The target is a DUF222 domain-containing protein from Pseudoclavibacter.

Target sequence: MSPDIVAARDALHIARLMRAEYLLGVNDAVLTIDDVIRSSRQPARSPLRRIQLRQLLMAQTGTGPKGADLTIERMFDLLELRRPPKRPTIAWLLDERAGGVRLRAFLDARTTSSEPPWPQWPYETTRGKSQ

Starting minibinder sequence: SFEDILRELEEYKRELLAKIENPEDRAQFEYGFEDFREKLERARSRGIPEDMIREILERQMGKFQRAYEEMERARRRAAQ

The predicted pose of the binder on its target:
């Protein structure tokens, strides 16, 4: 196997590992999906741009396939897309040619719910009107 | 450094817990701090950049403060 093929294979493994580690961070609730989107803008973190929006949404505890699909469908409705992409990625979301409208629609399509500050929190949580 | 981040977390933890007299409430917050520390250590081991970890710490300290205020409100309502 040539050195060029070995280097390309290693780069693919590193990219896959980065995506997996960030998605695990979302699943652990240490990262938000917004953290991942923001990080993907950095050149060193460009492999994150290949993450599908469905994967990103499903990484959140409590969001299953149905919830992720409904969010994406709502985003497409807000954008009035007649032929939406089948597997939108963060790269598609951040495409400069769209002028930021895709990111805005994604933010608006997300259902925000009250989340406890840590597991098993017993007190009533007031949803985040004050940041 | 990551050790500075952990030191800042421990200092904040100590300060907040000192305000909590009820032992069951204090135990709740101790669990919350331990849960977060474990998540922070996992984030570091996953290669999350230190400046991002500092943002995560700042955000979580805000969550601890709001949780304390929610606990105080809940205790006041129960006392009425």

All structures and binding outcomes described here are computed predictions, and none has been measured in an experiment.

If Arg42Gln/Arg66Ile/Glu70Leu is introduced into the binder, binding to the target is predicted to weaken. In the starting design, binder Arg42 in helix 2 forms a salt bridge with target Asp28. In helix 3, Glu70 rests against target Thr125, while Arg66 has no steady partner. The variant cannot be placed reliably on the target, so the removal of the charge pair is only a possible cause. The starting design remains the baseline.

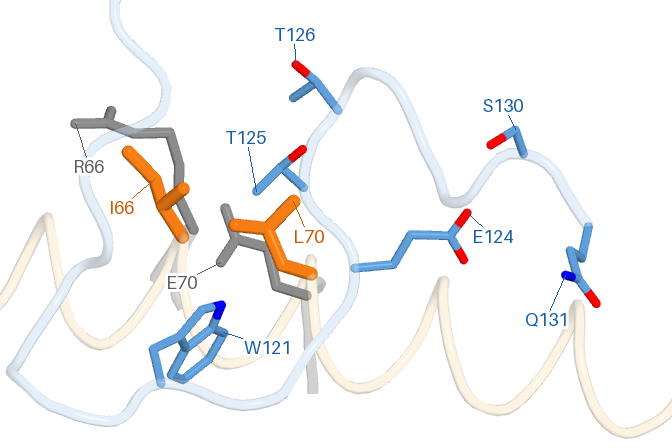
Glu70Leu and Arg66Ile near target Trp121, Glu124 and Thr125, with old side chains in gray, new ones in orange and target residues in blue. These views use one predicted model apiece and draw its polar contacts as dashes; the text counts only contacts that most of the models share.

After Ile56Ala, the binder shows a large gain in predicted affinity over the baseline. This helix 3 position lies against target Val30 with either side chain, but the surrounding contacts shift. Binder Arg59 gains contact with target Thr32 and is no longer close to the like charge of target Arg38. Binder Tyr31 and Ala43 lose their packing against target Pro119 and Val30, respectively. The smaller side chain probably lets the helix settle better against the target loop that carries Val30. The edit joins the baseline.

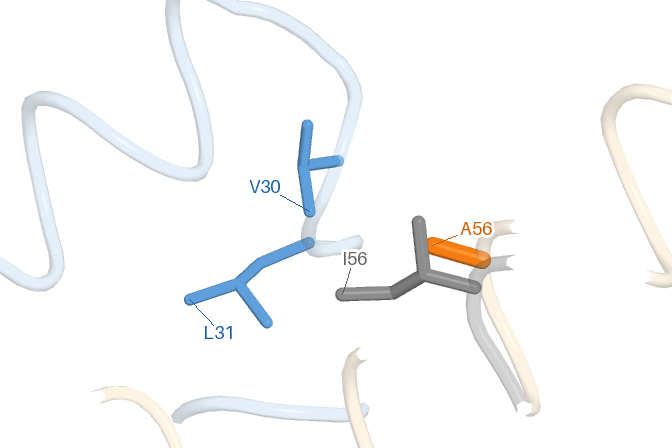
Ile56Ala beside target Val30 and Leu31.

Assuming the binder acquires Glu38Gln/Met52Leu/Arg59Gln, the modelled complex is much less stable. In the baseline, binder Arg59 has three partners on the target: it hydrogen-bonds to the backbone of Val30, lies against Thr32 and forms a salt bridge with Asp35. Glutamine only grazes the last two. Binder Leu52 keeps methionine's contacts with target Tyr22 and Leu31 but loses Asp35 and Ser39, and binder position 38 has no steady contact in either form. Arg59 seems the costliest loss, although this round does not isolate it. None of the edits is kept.

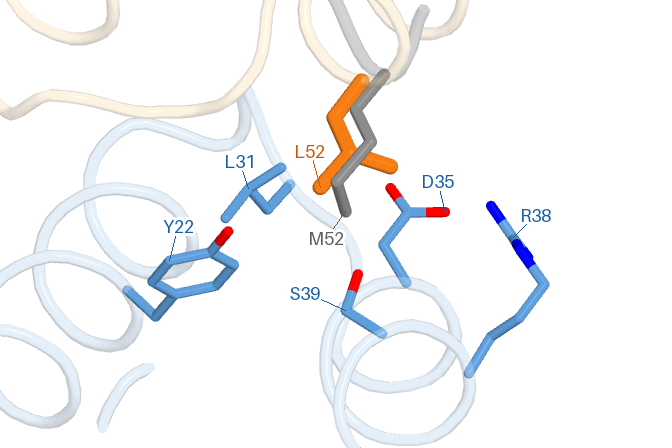
Met52Leu among target Tyr22, Leu31, Asp35 and Ser39.

If Tyr31Phe/Arg46Glu/Lys-for-Arg at position 73 (Arg73Lys) is introduced, binding is expected to weaken. Binder Arg46 in helix 2 lies along target Glu21 and Leu24 and pairs with Asp28. Glutamate retains only the Glu21 contact and brings negative charge to an acidic patch, a plausible reason for the decline. Binder position 31 meets target Trp118 with either ring, and position 73 stays out of contact. The baseline stands.

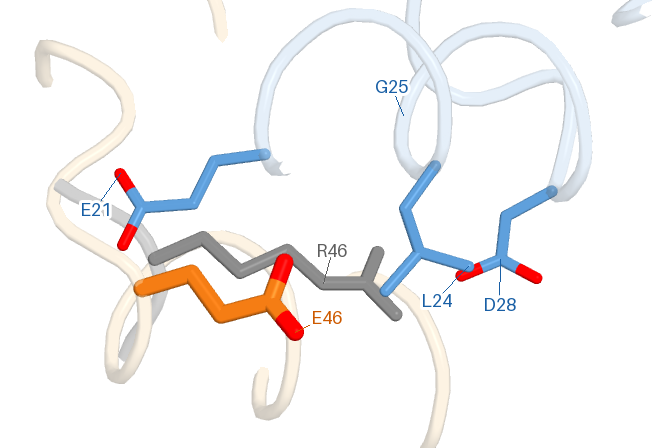
Arg46Glu facing target Glu21, Leu24 and Asp28.

After Arg59Ala, the binder shows a large loss in computed affinity relative to the baseline. A methyl group can supply neither the salt bridge to target Asp35 nor the hydrogen bond to the target's Val30 backbone, and no dependable bound arrangement emerges. Because the edit comes alone, it is direct evidence that the predicted complex relies on this arginine, which is retained.

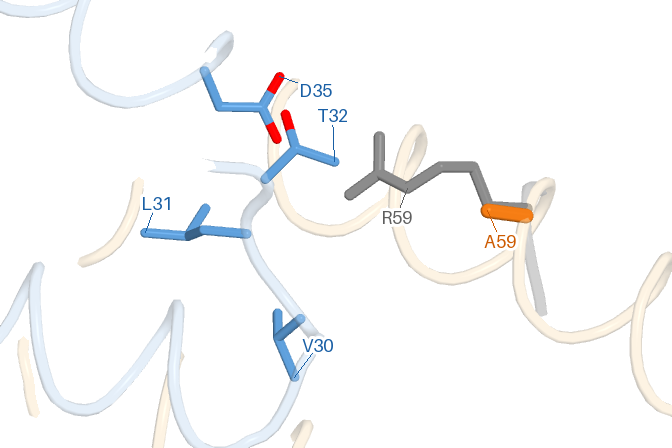
Arg59Ala laid onto the baseline's pose, with target Val30, Thr32 and Asp35.

Assuming the binder acquires Pro49Gln/Arg59Asn/Ala67Glu, the complex is predicted to be far less stable. The variant's position on the target is uncertain, so only the old contacts offer clues. Asparagine lacks the reach and charge of binder Arg59. Binder Ala67 sits against target Pro117, Trp118 and Trp121, a nonpolar setting likely to disfavor glutamate, while Pro49, in a binder loop, only brushes target Tyr22 and Arg45. Losing the arginine could suffice to explain the result, and all three edits are dropped.

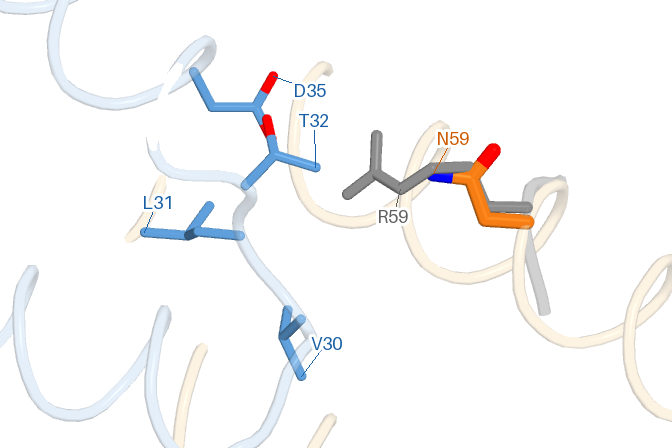
Arg59Asn superimposed on the baseline's pose, beside target Val30, Thr32 and Asp35.

If Tyr31Arg/Gly32Tyr/Lys39Pro is introduced, predicted binding weakens. Binder Tyr31 had rested on target Trp118 and Gly32 had skimmed it, but neither replacement finds a steady partner. Pro39 still meets target Asp28, although proline tends to distort a helix. Elsewhere, binder Asp25 and Met71 lose target Tyr123, and binder Gln28 loses target Pro122, suggesting that the disturbance spreads beyond the edited sites in helix 2. The baseline is unchanged.

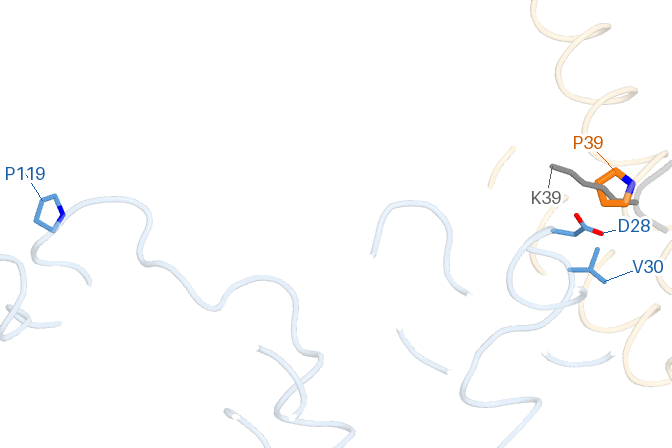
Lys39Pro near target Asp28, Val30 and Pro119.

After Glu70Leu alone, the binder shows a loss in predicted affinity. The baseline's glutamate makes only glancing contact with target Trp121 and Thr125, and leucine does much the same with Trp121 and Thr126. These contacts do not explain the loss. Glutamate stays.

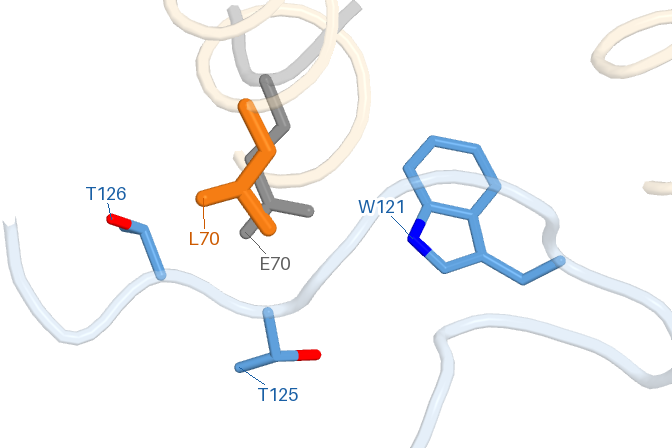
Glu70Leu beside target Trp121, Thr125 and Thr126.

Assuming the binder acquires Asn22Asp/Phe36Tyr/Arg46Met, the computed complex is much less stable. Binder Met46 preserves the packing against target Glu21 and Leu24 but cannot form the salt bridge to Asp28. Binder Tyr36 just reaches target Val30, and binder position 22 remains out of contact. New packing appears, from binder Arg42 to target Leu24 and from binder Lys63 to target Pro117, while contacts with target Pro122 and Tyr123 are lost. The result suggests that position 46 needs charge as well as length, though the other edits may contribute. The set is discarded.

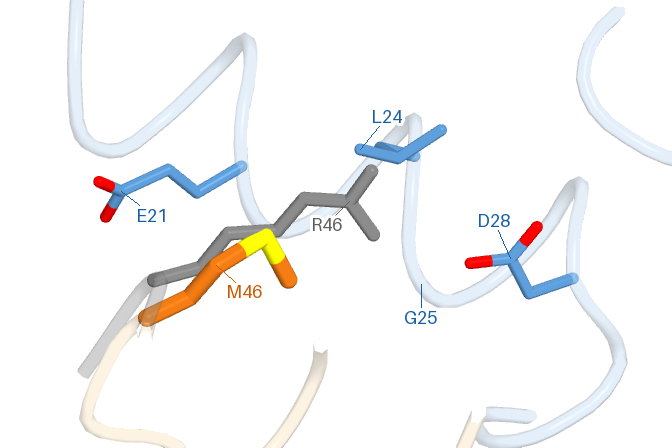
Arg46Met against target Glu21, Leu24 and Asp28.

If Arg42Lys/Met52Leu/Lys63Arg is introduced, binding is predicted to improve. Binder Arg63 in helix 3 lies against target Pro117, which lysine had scarcely reached. The other edits give up contacts: Lys42 loses the salt bridge to target Asp28, and Leu52 holds target Leu31 and Asp35 but releases Tyr22 and Ser39. Binder Ala74 also leaves target Tyr123. Arginine's broad surface against the proline ring may outweigh these losses, but the credit cannot be assigned to one edit. All three enter the baseline.

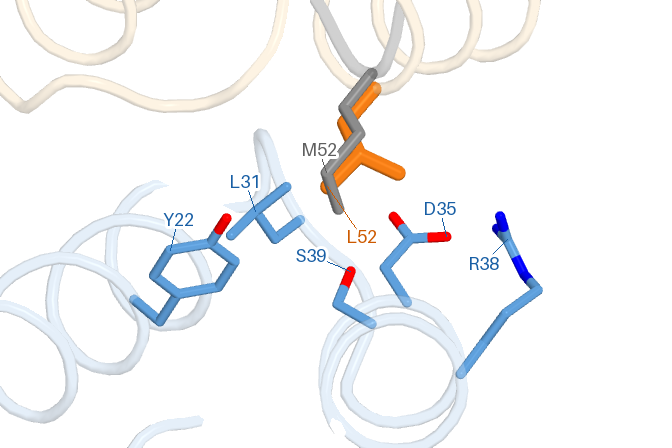
Met52Leu with target Tyr22, Leu31, Asp35 and Ser39.

After Lys39Leu/Pro49Val/Phe64Ile, the binder shows a large loss in modelled affinity. Several contacts are nevertheless added. Binder Leu39 reaches target Val30 as well as Asp28, binder Val49 makes a backbone hydrogen bond to target Tyr22 and meets Arg45, and binder Gln28 gains target Trp121. However, where binder Phe64 had rested on target Trp118, isoleucine only grazes that ring and Pro117. The aromatic contact may be worth more than all the additions. The edits are not kept.

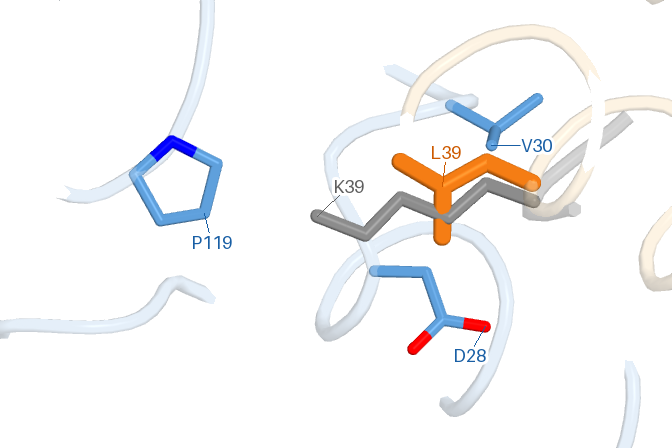
Lys39Leu near target Asp28, Val30 and Pro119.

Assuming the binder acquires Glu24Lys/Gln28Leu/Arg63Leu, the complex is expected to be less stable. Binder Leu28 settles against target Trp118 and Trp121, where glutamine only brushed the former, but its neighbor Phe29 loses Trp118. Leu63 still meets target Pro117, and binder position 24 has no steady partner before or after. Leucine may simply displace a better aromatic contact, or the loss of Arg63 may matter. The baseline holds.

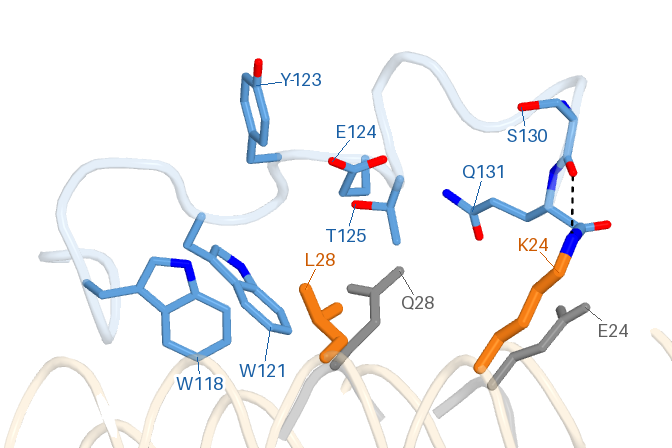
Gln28Leu and Glu24Lys near target Trp118, Trp121 and Tyr123.

If Gly32Asp/Lys39Tyr/Pro49Val is introduced, predicted binding weakens sharply. No trustworthy pose is found, so any explanation is tentative. Binder Gly32 lies at the edge of target Trp118, where aspartate would add bulk and charge, and replacing binder Lys39 removes a positive side chain from beside target Asp28. Binder Pro49 had only light contact with target Tyr22 and Arg45. Nothing is carried forward from this round.

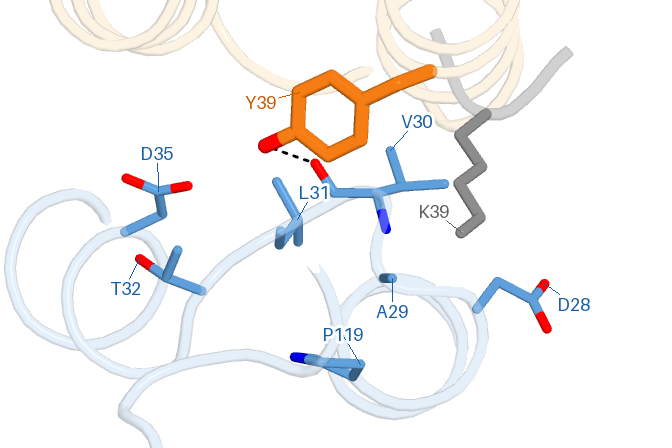
Lys39Tyr with target Asp28, Val30, Asp35 and Pro119.

After Leu52His, the binder shows a large loss in predicted affinity. Histidine keeps the contacts with target Leu31 and Asp35 and adds hydrogen bonds to target Arg38 and Ser39. Binder Gln28 also gains a backbone hydrogen bond to target Trp118, and binder Ala43 meets target Val30. A likely reading is that this helix 3 site prefers a nonpolar side chain, and the new bonds do not repay the cost of stripping water from histidine. Leucine stays.

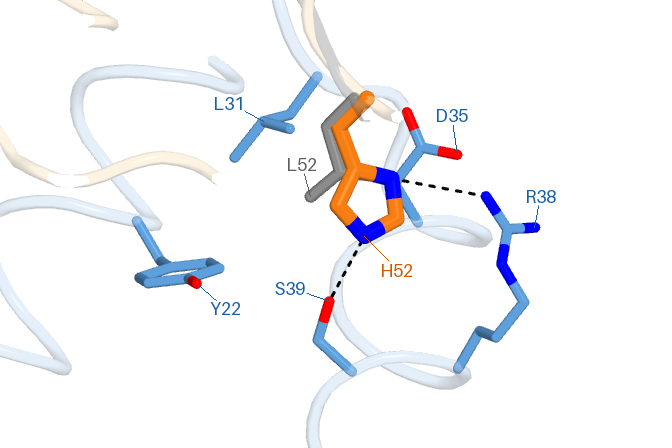
Leu52His among target Leu31, Asp35, Arg38 and Ser39.

Assuming the binder acquires Phe29Tyr/Ala43Gly/Glu55Asp, the modelled complex is less stable. The shorter Asp55 loses the salt bridge to target Arg38 while staying near the like charge of target Asp35. Gly43 gives up a light touch on target Val30 and may loosen helix 2, whereas Tyr29 keeps both target Trp118 and Trp121. The poorer charge balance and the glycine are each plausible causes, and the edits are set aside.

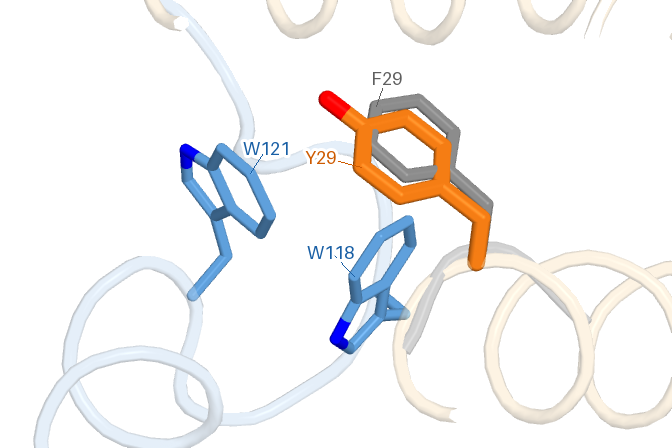
Phe29Tyr against target Trp118 and Trp121.

If Gln28Thr/Arg46Pro/Ile48Asp is introduced, binding is expected to weaken greatly. The variant has no well-defined placement. Proline removes the salt bridge from binder position 46 to target Asp28 and may disrupt the helix. Aspartate puts a charge where binder Ile48, in the adjoining loop, had covered target Tyr22 and Leu31. Either seems more damaging than changing binder Gln28, which only skimmed target Trp118. The baseline is retained.

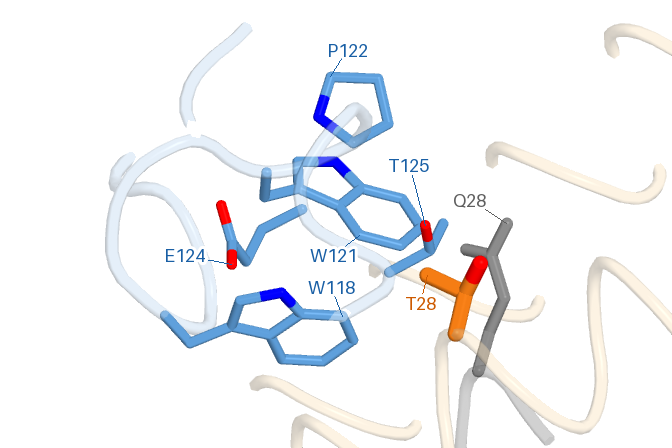
Gln28Thr near target Trp118, Trp121 and Pro122.

After Asn22Phe, the binder shows about the same predicted affinity as the baseline. Neither side chain at this binder loop position makes steady contact with the target, which fits the neutral result. The edit is not adopted.

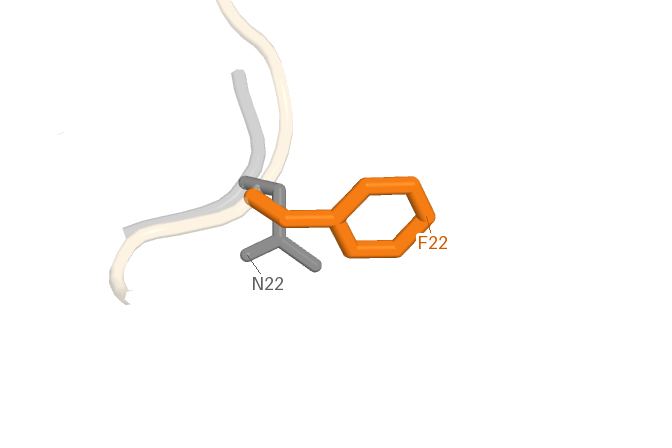
Asn22Phe, with no target residue close enough to be drawn.

Assuming the binder acquires Lys42Arg/Ile53Leu/Tyr68Asn, the complex is predicted to be more stable. Restoring Arg42 restores the salt bridge to target Asp28. In helix 3, Leu53 newly brushes target Val30, while position 68 remains out of contact. Packing also grows along the target's tryptophan-bearing loop, where binder Arg63, Phe64 and Met71 gain target Glu115, Pro117 and Trp121, respectively. Both the charge pair and a small adjustment of helix 3 may help, but their shares cannot be separated. All three edits are kept.

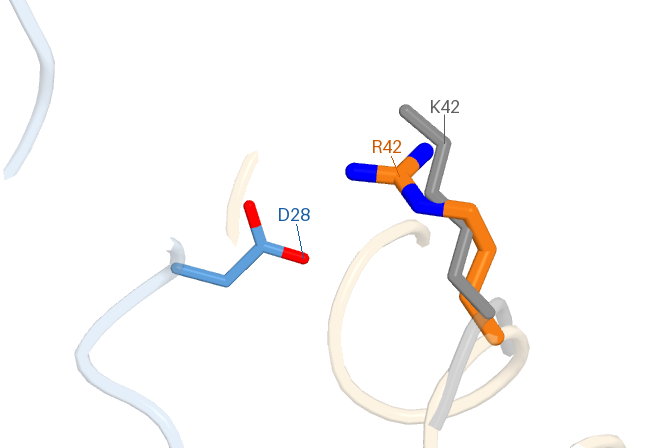
Lys42Arg beside target Asp28.

This design is the best overall and is predicted to bind far better than the start. It carries Met52Leu/Ile53Leu/Ile56Ala/Lys63Arg/Tyr68Asn, with position 42 back at its original arginine.

Final sequence: SFEDILRELEEYKRELLAKIENPEDRAQFEYGFEDFREKLERARSRGIPEDLLREALERQMGRFQRANEEMERARRRAAQ

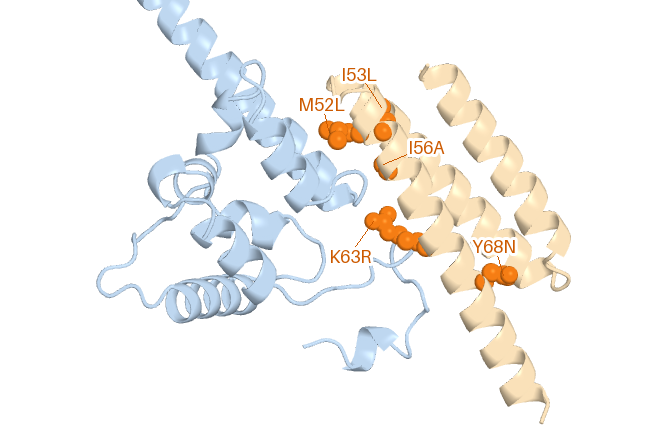
The whole final complex, with the target in pale blue, the binder in pale orange and the side chains that differ from the start as orange spheres.

The predictions favor a binder that fits closely around the target's Val30 loop. The clearest lessons come from single edits in helix 3: a small alanine rather than isoleucine at 56, leucine rather than polar histidine at 52, and arginine at 59 to link the target's Val30 backbone with its Asp35. Glutamate is also preferred to leucine at binder position 70, for reasons the contacts leave open.

The other preferences rest on combined edits and are less certain. Target Asp28 appears best served by binder arginines at 42 and 46, with Lys39 alongside. Target Arg38 pairs with binder Glu55, and target Tyr22 and Leu31 suit the nonpolar binder Ile48. The target's Pro117, Trp118 and Trp121 are covered by aromatic side chains at binder positions 29, 31 and 64, together with Arg63, Ala67 and Met71. The predictions disfavor prolines in helix 2, acidic side chains facing acidic or nonpolar patches, and new contacts gained at the expense of an established salt bridge or aromatic pairing.